Target, a CENP-V/GFA domain-containing protein: MQIDGQCHCGNVTYHAEIDPENVGICHCTDCQRLTGSPFRVTVSTPRDKLHFTGSPPKSYVKYGDNGRVRHQFFCPDCGAPVLTTGEGTDADIWGIRWGSINQRDALLPKHQSWRRSSVLWLDSIGALPGSETE

Starting design, a 67-residue minibinder: MTDDEIHRILVKIINQMNLEEAKMLYRIIKGADMPAPLKHSLLVQIRLQIQIAKAREERDARRKLNQ

The two are predicted to dock like this:
């Protein structure tokens, strides 16, 4: 599946080939803090299948307690997160932030991790009062 | 080889480069005669690898001082 994506301001842009089965949710508390959201949605693809077409993102380095390191790439102009990758054996995969993908409506989550820290009110969102617009 | 095949091969190599290797490849690709979209994507990939490799060397240097 061919996709393209961008940060919020449009300065960071890319296109990629992805497998629509490789869509995951992470509920860990680090992902909640890094996204400012109840969970992170990530589309995984080999790094060699993603082409940059715009400005380069900037790295924020997250150091894990076990020595595993994750680079969080975001737009330096608007702050929007776009990509993540690891080091060593974890270095060959882009984690693409689902929200940056123009075709995201076709990309349904297929698996989830860290369910033990999942936000419990997710199950009741559908019952909340809502508006069609603003 | 197609531009896509060239990109895939070089990105696999880039992803494993140390800081000095990535800096050297950046200069080579910047001066190379190649299609603009391929060149642009490779230069961005190398700039990201420089960020990764720089952070890794700083971490490794800190660990040696603490041993």
């Amino acid at each position: 599946m061919q996709i393209d994506g961008q940060c919020h301001c449009g300065n960071v842009t890319y296109h990629a080939e992805i497998d629509p089965e490789n869509v995951g949710i992470c509920h860990c508390t680090d992902c909640q803090r890094l996204t400012g959201s109840p969970f992170r949605v990530t589309v995984s693809t080999p790094r060699d299948k993603l082409h940059f077409t715009g400005s380069p993102p900037k790295s924020y380095v997250k150091y894990g307690d076990n020595g595993r390191v994750r680079h969080q790439f975001f737009c330096p102009d608007c702050g929007a997160p776009v990509l993540t990758t690891g080091e060593g054996t974890d270095a060959d995969i882009w984690g693409i932030r689902w929200g940056s993908i123009n075709q995201r409506d076709a990309l349904l989550p297929k698996h989830q991790s860290w369910r033990r820290s999942s936000v419990l009110w997710l199950d009741s969102i559908g019952a909340l009062p809502g508006s069609e617009t603003e | 080889m197609t531009d896509d095949e060239i990109h895939r091969i070089l990105v696999k190599i880039i992803n494993q480069m140390n800081l000095e290797e990535a800096k050297m490849l950046y200069r080579i690709i910047k001066g190379a005669d190649m299609p603009a979209p391929l060149k642009h994507s490779l230069l961005v990939q190398i700039r990201l690898q420089i960020q990764i490799a720089k952070a890794r060397e700083e971490r490794d240097a800190r660990r040696k001082l603490n041993q």

The site centers on a hydrophobic patch formed by target Phe52, Pro56, Pro57, Phe73 and Trp94, bordered by accessible backbone from Leu50 to Ser59. Binder helix 3 lies across this patch and extends toward target Tyr63 and Glu87, while helix 1 meets target Arg47, Asp48 and His51. All structures and binding outcomes here are predictions from a modeled interface, not measurements. Each step edits the binder, starting from the best design so far, and is compared with that design.

## Step 1: Ile52→Pro/Ala55→Val

Ile52→Pro/Ala55→Val gives a large predicted loss. In helix 3, Ile52 rests against target His71, Phe73 and Glu87, while Ala55 grazes target Val61, Tyr63 and His71. The variant cannot be placed reliably. Proline may distort the helix, although the edits are not tested separately.

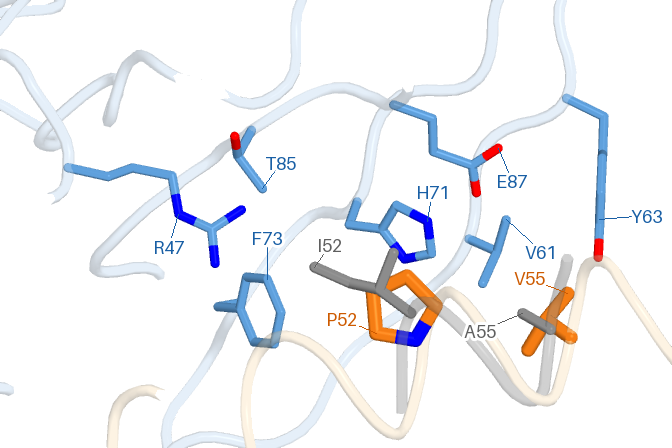
Ile52→Pro/Ala55→Val is overlaid on the earlier pose, with old side chains gray, new ones orange and target residues, including His71 and Phe73, blue. Dashes in these pictures mark polar contacts in a single prediction; the text counts only contacts that most of the models share.

## Step 2: Arg47→Gly/Ile52→Ala

Computed binding goes down sharply with Arg47→Gly/Ile52→Ala. Binder Arg47, in helix 3, originally only brushes target Pro56, and the variant has no dependable binding mode. Alanine probably falls short of target His71 and Phe73, and glycine may also loosen the helix.

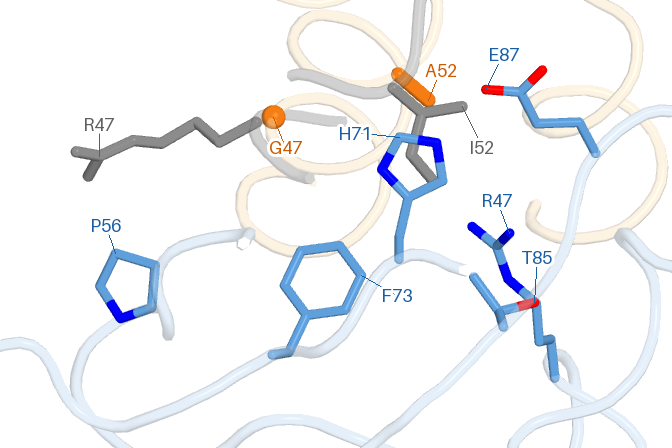
Arg47→Gly/Ile52→Ala is overlaid on the earlier pose near target Pro56, His71 and Phe73.

## Step 3: Gln51→Trp

Gln51→Trp is expected to reduce affinity greatly. From helix 3, the glutamine hydrogen-bonds to the backbone of target Pro57 and Ser59 and lies against Lys58. The variant's placement is uncertain, plausibly because a bulky indole cannot reproduce the amide's paired donor and acceptor.

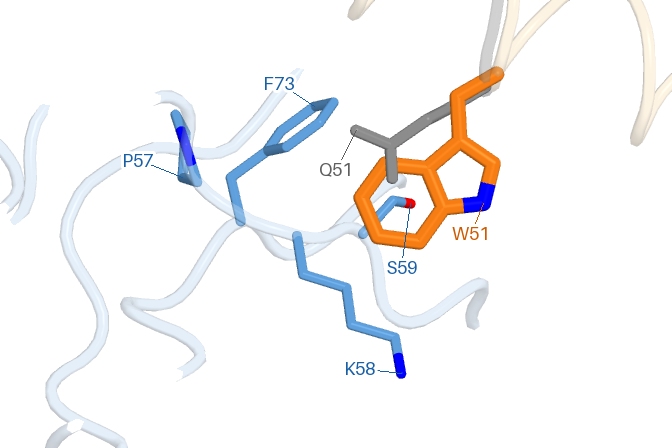
Gln51→Trp is superimposed on the earlier pose beside target Pro57, Lys58 and Ser59.

## Step 4: Asn15→Arg/Arg56→Tyr

Asn15→Arg/Arg56→Tyr comes out far behind in the prediction. Asn15 in helix 1 hydrogen-bonds to target Arg47, and Arg56 in helix 3 leans on target Glu87. No convincing complex emerges after the edits. Placing a positive charge near target Arg47 and removing one near Glu87 could both be unfavorable.

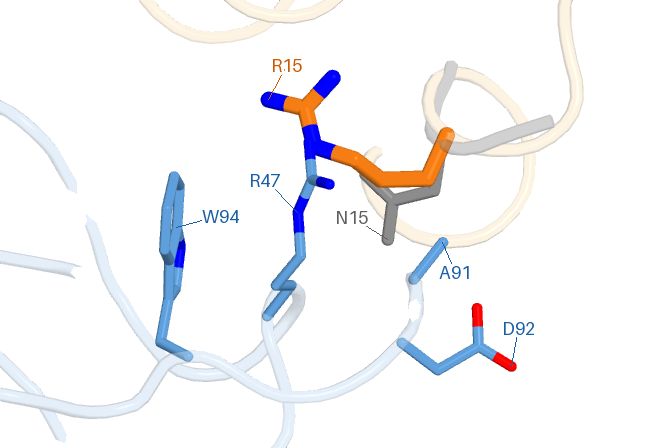
Asn15→Arg is overlaid on the earlier pose near target Arg47 and Trp94.

## Step 5: His7→Leu

His7→Leu is predicted to diminish binding markedly. Leucine in helix 1 still touches target His51 but gives up the histidine's hydrogen bond to the backbone of target Asp48. Binder Ser41 also loses its packing against His51. Nonpolar contact alone appears insufficient at position 7.

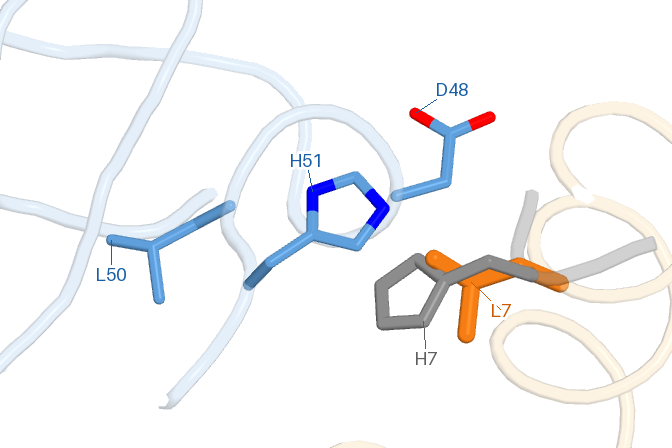
His7→Leu is shown with target Asp48, Leu50 and His51.

## Step 6: His40→Ser/Val44→Leu

A large predicted loss follows His40→Ser/Val44→Leu in helix 3. His40 contacts target Thr53 and hydrogen-bonds to the Gly54 backbone, whereas serine makes no lasting contact. Leu44 keeps valine's partners, target Phe52 and Pro56, and adds Ser55, while binder Arg47 settles against Pro56. These additions may fail to replace the histidine's contacts, or leucine itself may fit poorly.

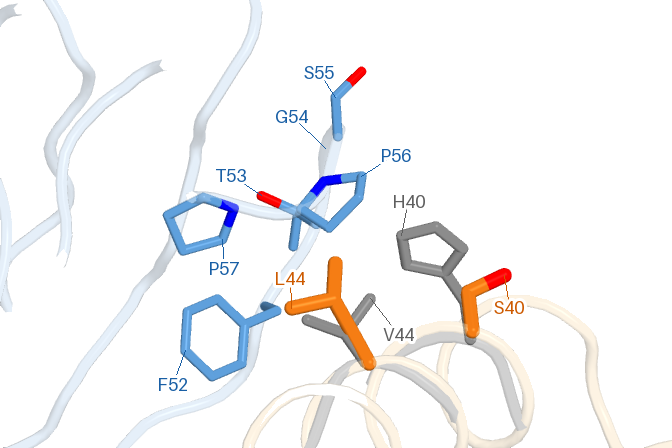
His40→Ser/Val44→Leu is shown along target Phe52 through Pro57.

## Step 7: Gln45→Arg

With Gln45→Arg, computed binding goes down steeply. Gln45 in helix 3 hydrogen-bonds to the backbone of target Leu50 and sits against Phe52. The variant finds no reliable position, perhaps because arginine is too long for that bond and brings positive charge near target Arg47.

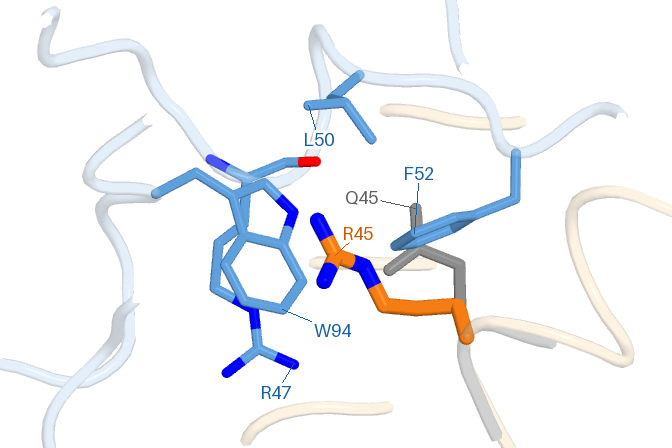
Gln45→Arg is superimposed on the earlier pose among target Arg47, Leu50 and Phe52.

## Step 8: His7→Lys/Arg8→Asp

His7→Lys/Arg8→Asp is expected to reduce affinity severely. In helix 1, His7 bonds to the backbone of target Asp48, while Arg8 contacts that residue and forms a salt bridge with target Glu17. The edited complex is uncertain. Lysine may not reproduce the histidine's geometry, and aspartate may be repelled by those acidic residues.

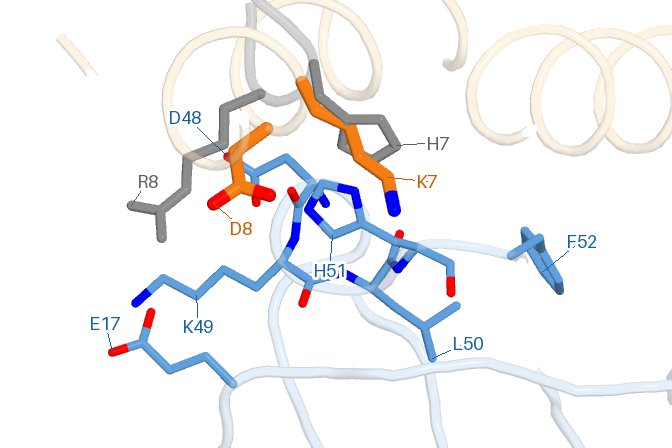
His7→Lys/Arg8→Asp is overlaid on the earlier pose near target Glu17, Asp48 and His51.

## Step 9: Leu48→Val

Leu48→Val comes out ahead in the prediction and is carried forward. From helix 3, valine meets the same target residues as leucine: Phe52, Pro57, Phe73 and Trp94. Binder Arg47 gains packing against target Pro56, while binder Val11 and Arg56 lose theirs against target Arg47 and Glu87, respectively. A shorter side chain may seat the helix more comfortably, but the contacts alone do not explain the gain.

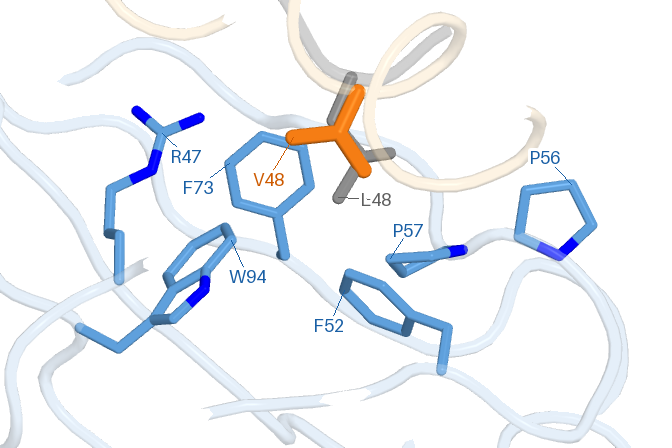
Leu48→Val is shown against target Phe52, Pro57, Phe73 and Trp94.

## Step 10: Ser41→Ile/Val44→Phe

Ser41→Ile/Val44→Phe is predicted to diminish binding greatly. In helix 3, Ser41 touches target His51 and hydrogen-bonds to the Phe52 backbone, while Val44 nestles against target Phe52 and Pro56. The variant's binding mode is unresolved. Losing the hydroxyl, or crowding this stretch with larger side chains, could be responsible.

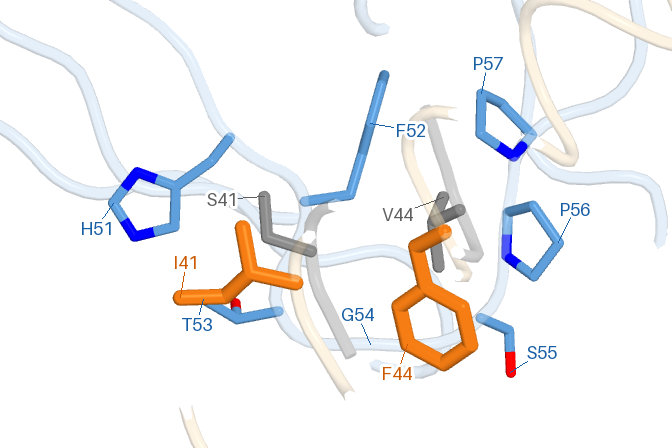
Ser41→Ile/Val44→Phe is shown with target His51, Phe52 and Pro56.

## Step 11: Asp4→Ser/Arg59→Phe

Asp4→Ser/Arg59→Phe brings a large predicted loss. In the best design so far, Asp4 in helix 1 only skims target His51, whereas Arg59 in helix 3 lies against target Tyr63 and forms a salt bridge with Glu87. Losing that charge pair is a plausible cause, but the edits come together and the variant cannot be placed with confidence.

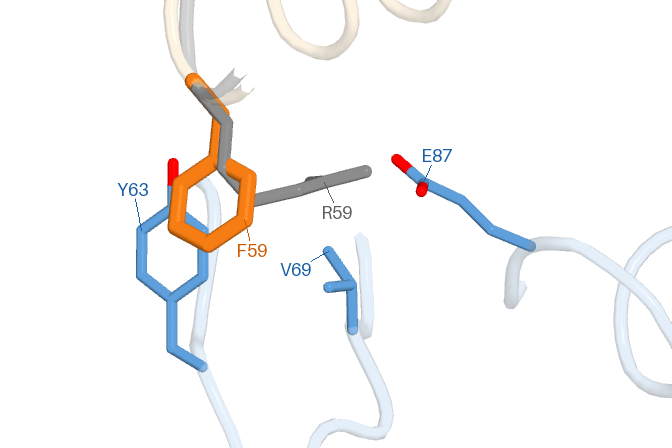
Arg59→Phe is overlaid on the earlier pose beside target Tyr63, Val69 and Glu87.

## Step 12: Val11→Ala/Arg62→Trp

Computed binding goes down with Val11→Ala/Arg62→Trp. Alanine in helix 1 retains valine's contact with target Asp48, though it offers less surface. In helix 3, Arg62 lightly touches target Tyr63, and tryptophan makes no persistent contact. These small differences do not clearly explain the loss.

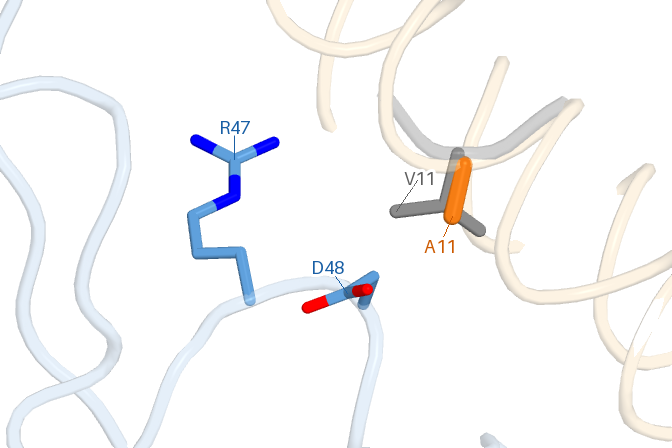
Val11→Ala is shown with target Arg47 and Asp48.

## Step 13: Ile52→Asn/Arg56→Tyr

The prediction puts Ile52→Asn/Arg56→Tyr far behind. Before these helix 3 edits, Ile52 contacts target His71 and Phe73, and Arg56 scarcely reaches target Glu87. Afterward, no trustworthy complex emerges. A polar amide probably suits the aromatic surface poorly, though tyrosine may contribute, as it might in step 4.

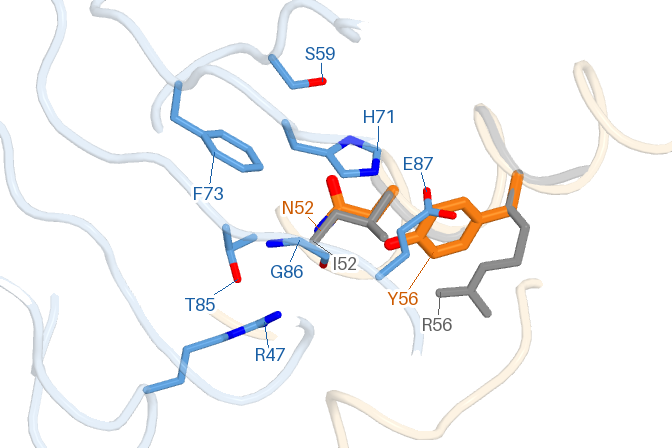
Ile52→Asn/Arg56→Tyr is superimposed on the earlier pose near target His71, Phe73 and Glu87.

## Step 14: Ile52→Leu

Ile52→Leu is expected to reduce affinity. Leucine preserves the contacts with target His71 and Phe73 and even adds Thr85, so no missing partner explains the result. Because the two side chains are hydrophobic isomers, the preference for isoleucine probably reflects shape.

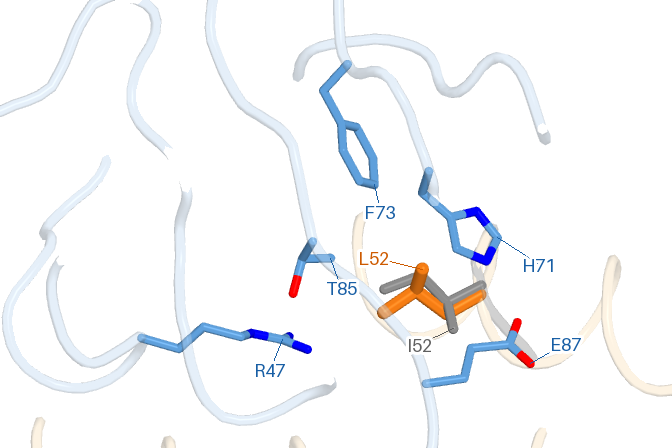
Ile52→Leu is shown against target His71, Phe73 and Thr85.

## Step 15: Arg8→Ala

Arg8→Ala leaves predicted binding essentially unchanged and is not carried forward. Alanine in helix 1 still touches target Asp48 but cannot form the salt bridge to target Glu17. That bridge apparently contributes little, as is common when water competes for surface charges.

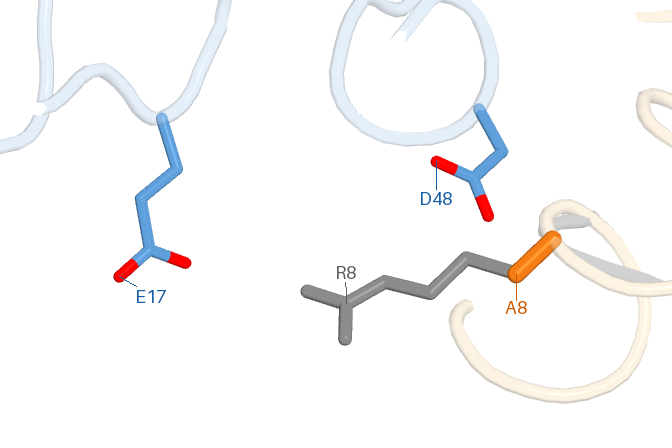
Arg8→Ala is shown with target Glu17 and Asp48.

## Step 16: His7→Leu/Gln51→Asp

His7→Leu/Gln51→Asp produces a large predicted loss. The binder adopts a different pose, with position 7 moving from target His51 to Val61. Binder Gln51 hydrogen-bonds to target Pro57 and Ser59, whereas Asp51 bonds to target His51 and the Phe52 backbone. Aspartate is shorter and lacks the amide donor, which may help dislodge helix 3, although His7→Leu is already costly alone in step 5.

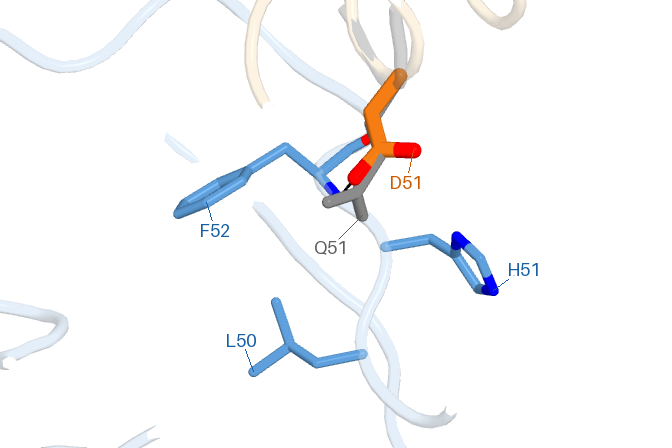
Gln51→Asp is shown near target Leu50, His51 and Phe52, with the old binder overlaid on the new pose.

## Step 17: Asn15→Thr/Ser41→Asp

Asn15→Thr/Ser41→Asp is predicted to boost binding, and both edits are kept. Thr15 in helix 1 stays against target Arg47 without asparagine's hydrogen bond. Asp41 in helix 3 retains the bond to the target Phe52 backbone and adds one to His51. Binder His7 gains packing against target Asp48 and bonds to the Asp48 and Leu50 backbone, while binder Arg8 loses its salt bridge. A richer polar network around target His51 may explain the gain, but neither edit can be credited alone.

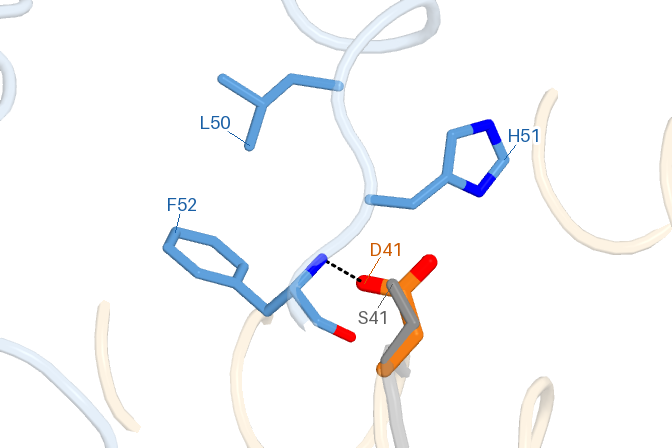
Ser41→Asp is shown with target Leu50, His51 and Phe52.

## The resulting design and what the target favors

The best design overall carries Asn15→Thr/Ser41→Asp/Leu48→Val and comes out ahead of the start in the prediction: MTDDEIHRILVKIITQMNLEEAKMLYRIIKGADMPAPLKHDLLVQIRVQIQIAKAREERDARRKLNQ

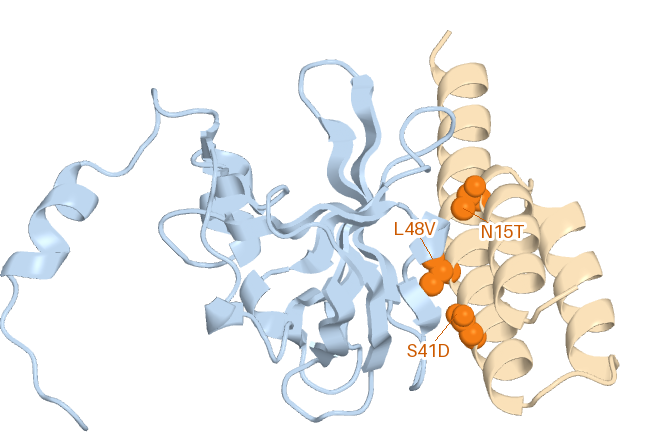
The final complex shows the target in pale blue and the binder in pale orange, with the Asn15→Thr/Ser41→Asp/Leu48→Val side chains as orange spheres.

The predictions favor compact, β-branched hydrophobic side chains along binder helix 3: Val44 against target Phe52 and Pro56, Val48 on the central aromatic patch, and Ile52 against target His71 and Phe73. Single edits show that leucine does less well at both 48 and 52, while the evidence at 44 comes only from paired edits.

Around this core, they favor polar side chains that reach the target backbone, most clearly binder His7, Gln45 and Gln51. Paired edits also support keeping binder His40 by target Gly54 and binder Arg59 by target Glu87, and combining Asp41, beside target His51, with Thr15, beside target Arg47. The salt bridge from binder Arg8 appears dispensable.

The predictions argue against adding bulk to the core, putting proline, alanine or asparagine at position 52, and trading backbone hydrogen bonds for larger or purely nonpolar side chains. On this surface, fit and hydrogen-bond geometry appear to matter more than touching additional target residues.